Minibinder variants against a polymer-forming cytoskeletal protein

A methionine, with its flexible, nonpolar side chain, sat among the strands that formed the binding site on this polymer-forming cytoskeletal protein from Gammaproteobacteria. All structures and effects here came from computational predictions of the interface, and none was measured.

Target: MLGSKKSAFNVSGGTTLISTDAVIVGDIHFSGNLDIEGLVQGNIVAQPGKDALVRVVGKGRVEGEIHAPGVIINGTVQGDVHSSKHLELAPKGRVQGNVFYALVEMAAGSEVNGSLTHIVVADPATQKMPDPGAEVVEAGKKAKPAAAFPADRPAKDQPAKVD

Starting binder: SKSDYRPYKGSADARFRLIPEDGRLRLALSAILEDFNGVVARRTLYVDLEPDPQERPQEVPIAGFLFRLIVKSPLIVRNVYFRELQ

A model of the two together, with the target as the first chain:
């Protein structure tokens, strides 16, 4: 029924799961996909030169540093995050510490308590990406929505109130 | 009646990206919006932010969301909060 809409960053390979029933004390070195639903007290370090994505999900909590090309946080990280390709904070994502990112995406509800510092990546894939269909609005202002939200819709649905 | 100006009745999957560009910091907000006709579309809005020499928090209300941060430079921000307005 519901199609899973996933992040723009995906990594092939197997998946390692640290379930809510697990507490890991010590560092984790990994490649492929790592899902953390439990507690890790230690550093999470992707193997050099390999694709890797770590996801902190559910009640997942990391007390230590994260070093990986792809990082998705929908749980708690107390420590620094180093993401060399793609960082995503989902609505329950909380970071207490400093974040070093190449590309960051944050969902409503997320927060970082510390700094976010953009790192310059000498990767041929880091090109400027114009966003098609983008609109520029003035910060802090009610948008100029009098710009014609078509009340007469093409679909069958009844026109709804438009603000 | 069309007197009520509510361009969308819901939003989903709202997220932003921080894009340092040419000495400025660009915020790109993307969200899936449903208008009152039931049309669902992803839209992206841009806001350009300037560093504040006094490092005061900036609040950016945009499309029913509030983004708050401190912009030290186009490459360095602090204390980012992103929330849906009530």

That methionine, target M106, lay against binder V80 and F82. Binder strands 1, 6 and 7 made backbone hydrogen bonds within target M106 to H118, while strand 3 paired with target E135 and V137. Each variant was compared with the parent sequence, meaning the best design up to that point.

1. F36->K, in a binder loop, ranked far lower. F36 had made no lasting contact with the target, yet the lysine variant could not be placed reliably. The contacts did not explain this, though the ring may have supported the binder's own fold.

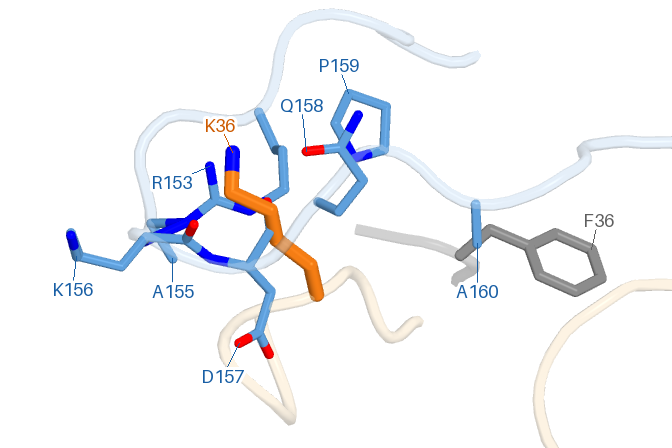
F36->K overlaid on the parent pose, with the old side chain gray, the new one orange and target residues, including R153, K156 and D157, blue. Dashes in these pictures mark polar contacts in a single prediction; the discussion ignores those that don't recur across predictions.

2. L75->D, in the loop before strand 6, ranked higher. Leucine had rested against target H118 and shared a backbone hydrogen bond with it. Aspartate kept these contacts in a shifted pose and added a hydrogen bond to H118, suggesting that the histidine favored a polar partner here. D75 entered the parent sequence.

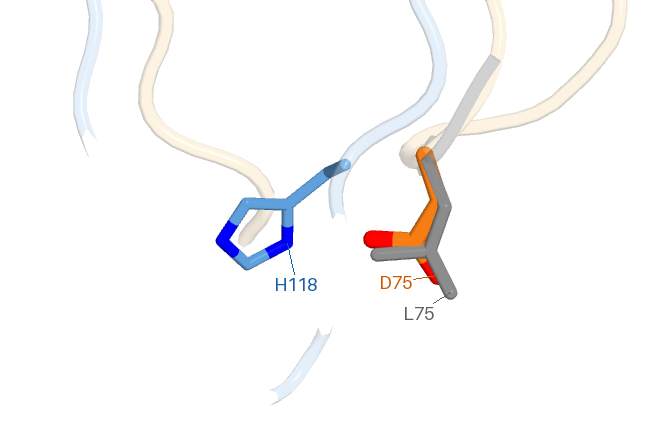
L75->D beside target H118, with the old binder overlaid on the new pose.

3. With V77->K in strand 6 and F82->Y in strand 7, the modelled interface deteriorated sharply. V77 had paired with and leaned on target L116, and F82 had covered target A107 and A108. No dependable pose emerged. A charge beside L116 was a plausible cause, but the mutations were not tested separately.

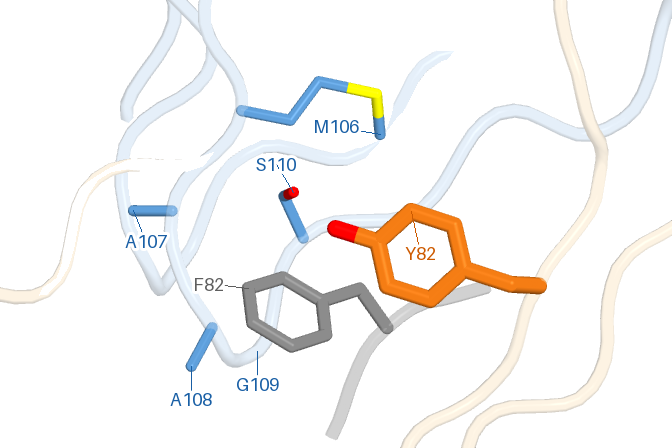
F82->Y on the parent pose, near target M106 to S110.

4. The loop mutations P7->L and A14->W ranked much worse. P7 had lacked a regular target partner, whereas A14 had made a backbone hydrogen bond with target A108. The variant's placement was uncertain. Crowding by tryptophan or loss of proline's rigidity could have been responsible.

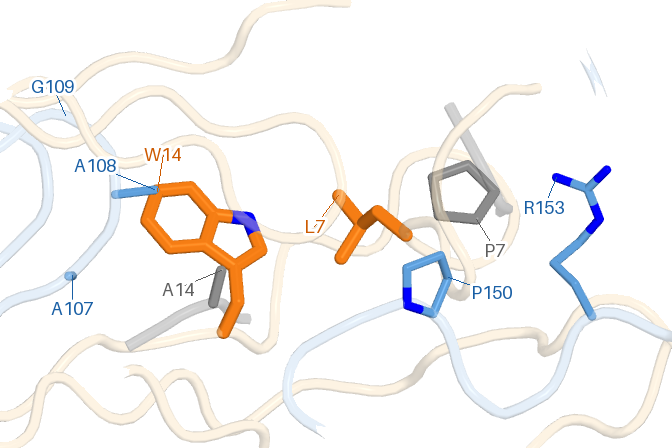
A14->W and P7->L on the parent pose, with target A107 to G109, P150 and R153.

5. R78->V, in strand 6, was expected to reduce affinity greatly. Arginine had lain against target S115, and with valine the binder found no convincing position. Although valine generally suits strands, this polar spot may have needed a longer or more hydrophilic side chain.

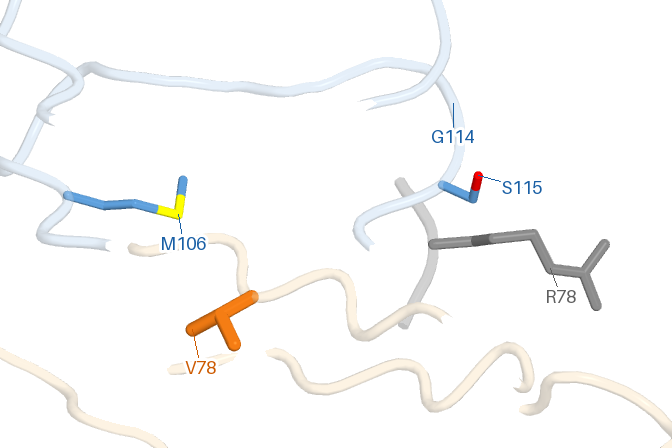
R78->V on the parent pose, with target M106, G114 and S115.

6. Combining A14->E with F82->R ranked far lower. The original residues had both met target A108, and the new complex was too uncertain to interpret. Charges were probably ill suited to this small nonpolar patch, though neither mutation could be singled out.

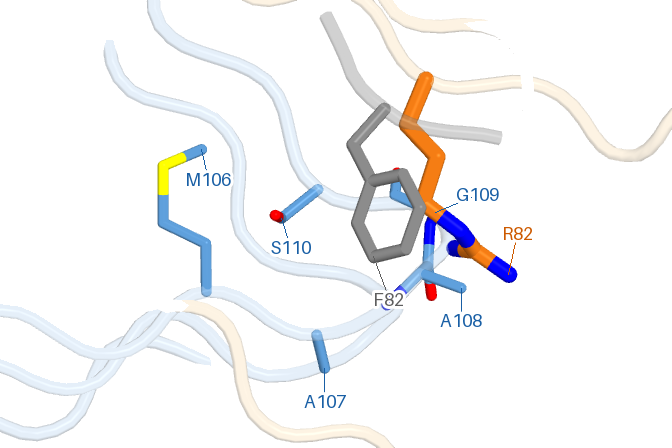
F82->R on the parent pose, beside target M106 to S110.

7. The variant carrying N79->V and F82->L ranked much worse and had no reliable pose. N79, in the loop between strands 6 and 7, had hydrogen bonded to the backbone of target G114 through its own backbone and its side chain. Valine lacks that side-chain amide, a possible cause, so the pair said little about leucine alone at binder position 82.

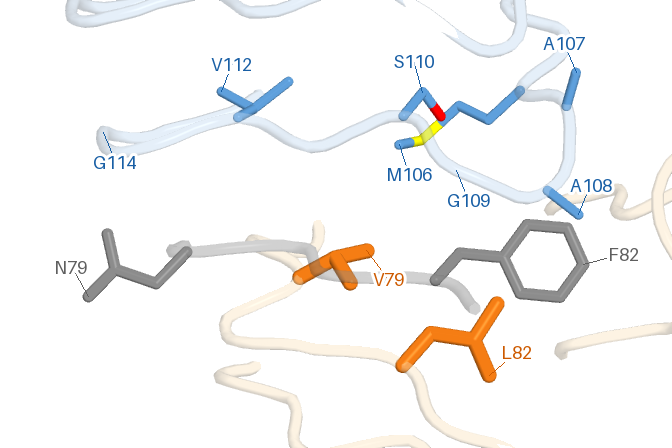
N79->V and F82->L on the parent pose, with target residues including M106, A108 and G114.

8. Y5->L in a loop and F16->K in strand 1 were together expected to reduce affinity sharply. Y5 had no persistent target contact, while F16 had paired with the backbone of target M106. The binder could no longer be positioned with confidence, perhaps because lysine brought charge into nonpolar surroundings, although Y5->L may have contributed.

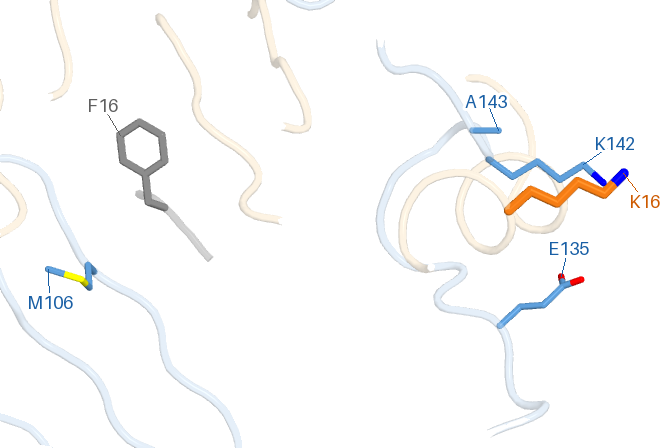
F16->K on the parent pose, with target M106, E135, K142 and A143.

9. F82->H alone ranked far lower. Phenylalanine had made backbone hydrogen bonds with target G109 and S110. In a shifted pose, histidine lost that pairing and instead bonded through its side chain to the backbone of target A107 and G109, while touching A108 to S110. These polar contacts apparently could not replace strand pairing and nonpolar packing.

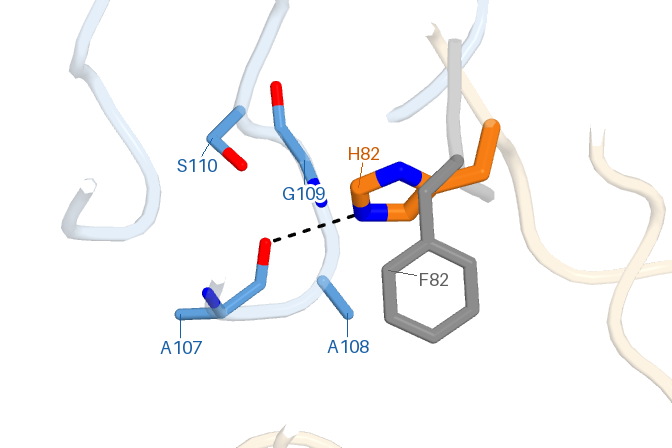
F82->H with target A107 to S110, the old binder overlaid on the new pose.

10. With A14->F, the modelled interface deteriorated markedly. The pose moved, the backbone hydrogen bond to target A108 disappeared, and the new ring, along with binder A31, met target F149. Binder R15 gained a salt bridge to target E88, evidently without compensating. As with tryptophan and glutamate, the result was consistent with this loop preferring a small residue.

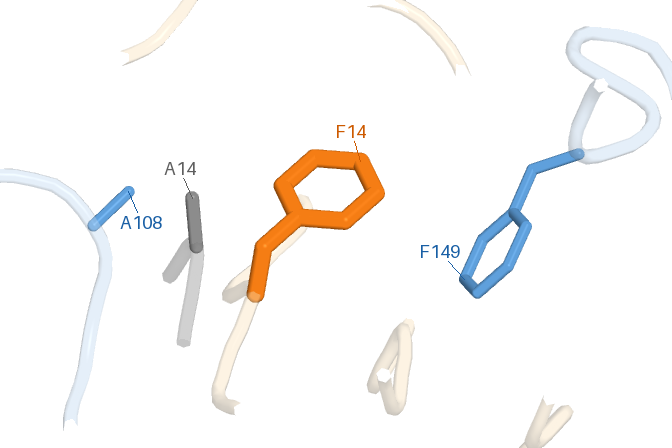
A14->F with target A108 and F149.

11. L45->G, in strand 3, ranked much worse. Leucine had only grazed target F149 in the parent, yet without it no trustworthy pose remained. So faint a contact hardly explained the loss; glycine's flexibility may have loosened the strand.

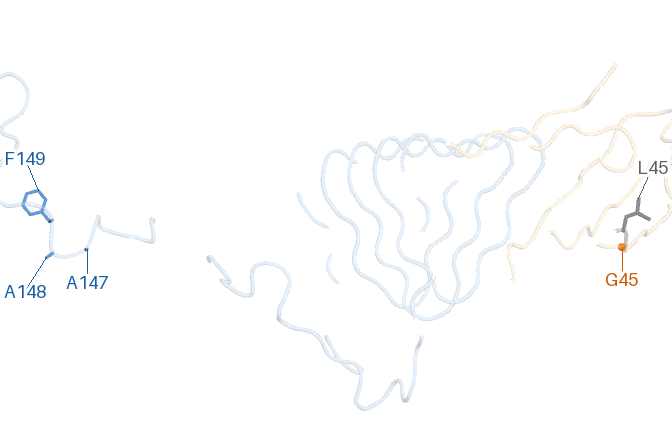
L45->G with target A147, A148 and F149.

12. K2->F near the N terminus and R42->P in strand 3 were together expected to enhance affinity. Neither original residue had engaged the target consistently. F2 now lay against target K142, K144 and P145, whose aliphatic portions can accommodate a ring, and P42 brushed target P132 and G133. As the pose shifted, binder Y5 hydrogen bonded to target E135, binder R17 and Y46 engaged target D131, and binder A14 lost its bond to target A108. Neither mutation could take sole credit, and both joined the parent sequence.

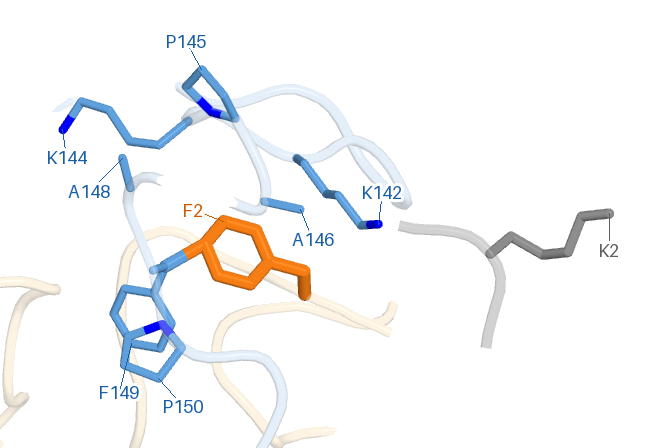
K2->F with target residues including K142, K144 and P145, the old binder overlaid on the new pose.

13. I76->T, in strand 6, left the ranking about level. Packing against target T117 gave way to a hydrogen bond with it, a seemingly even trade at a threonine, which offers both a methyl and a hydroxyl. The parent sequence kept I76.

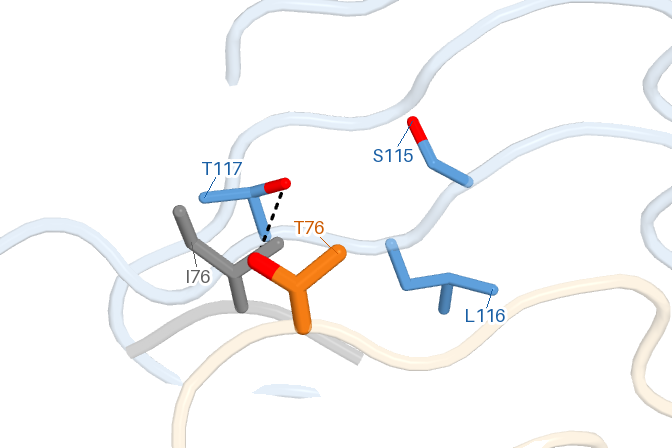
I76->T with target S115, L116 and T117.

14. P20->E, in strand 1, ranked far lower. Glutamate preserved proline's contact with target H118 and added a hydrogen bond. However, the pose moved, binder D75 and L18 stopped packing against target H118 and Y101 respectively, and binder Y46 lost its bond to target D131. Another carboxylate at this histidine may have competed with D75.

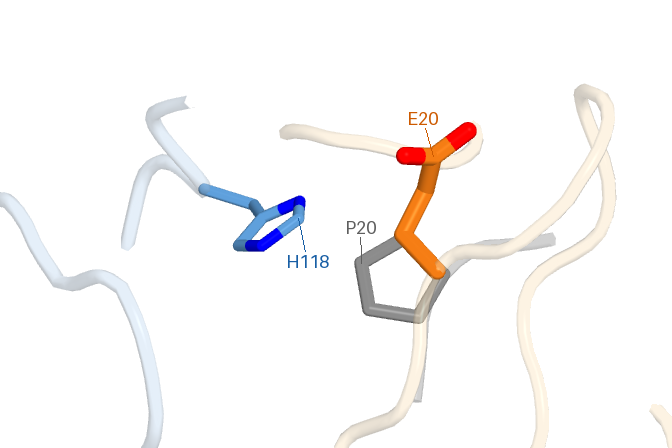
P20->E beside target H118, with the old binder overlaid on the new pose.

15. F2->R with V80->I, in strand 7, ranked worse. Arginine did not maintain the ring's contacts with target K142, K144 and P145. Isoleucine retained valine's contacts with target M106, V112 and L116 and added packing against V112, while binder T44 and Y46 lost contacts with target D131. Losing the ring seemed the likelier cause, but was not isolated.

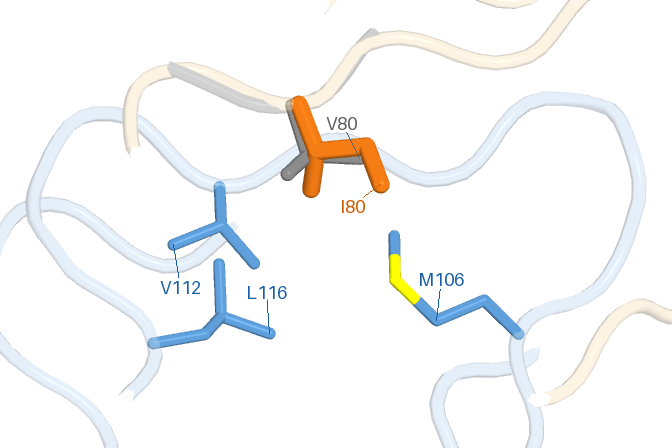
V80->I with target M106, V112 and L116, the old binder overlaid on the new pose.

16. With F82->I, the modelled interface improved. Isoleucine gave up contact with target A107 but still lay against M106 and A108 and, unlike histidine, preserved backbone pairing with G109 and S110. In the adjusted pose, binder L18 moved from target Y101 and V104 onto M106, and binder R15 and R26 formed salt bridges with target D131 and E138 respectively. A compact, strand-favoring hydrophobe probably fitted better. I82 was carried forward.

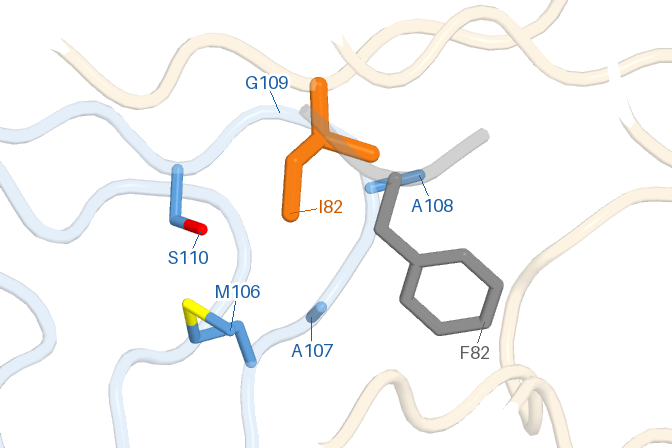
F82->I with target M106 to S110.

17. F16->I was expected to reduce affinity substantially. The backbone hydrogen bond with target M106 survived, but binder residues 16 and 18 no longer packed against that methionine, although binder V80 regained contact. The salt bridges to target D131 and E138 also went. Isoleucine apparently lacked the reach or flat face of the ring.

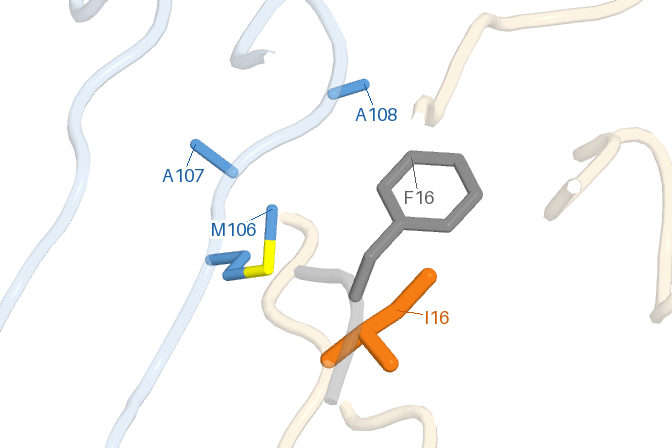
F16->I with target M106, A107 and A108.

The best design was variant 16, which carried K2->F, R42->P, L75->D and F82->I. It ranked far higher than the start and had a confidently predicted interface.

Final binder: SFSDYRPYKGSADARFRLIPEDGRLRLALSAILEDFNGVVAPRTLYVDLEPDPQERPQEVPIAGFLFRLIVKSPDIVRNVYIRELQ

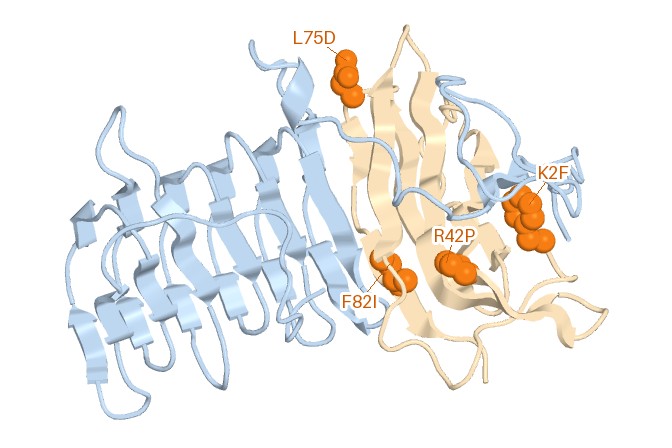
The final complex, with the target pale blue, the binder pale orange and side chains that differ from the start as orange spheres.

Overall, the predictions favored backbone pairing along the target's strands, with nonpolar side chains around target M106, A108 and L116. On the binder, that meant an aromatic ring at 16, isoleucine at 82 and, on weaker evidence from paired mutations, valines at 77 and 80. Target H118 was best served by binder D75 with P20 retained, and target G114 and S115 by binder N79 and R78. Binder position 76 accepted isoleucine or threonine.

Binder F2 and P42 were favored as a pair, and in the final model F2 lay on target V137 to A139 while strand 3 paired along target E135 to A139. The predictions disfavored polar or charged replacements near the methionine patch, larger residues at binder position 14, a further acid beside target H118, and the replacement of binder F36 by lysine or L45 by glycine, even where the original residue had made little contact with the target.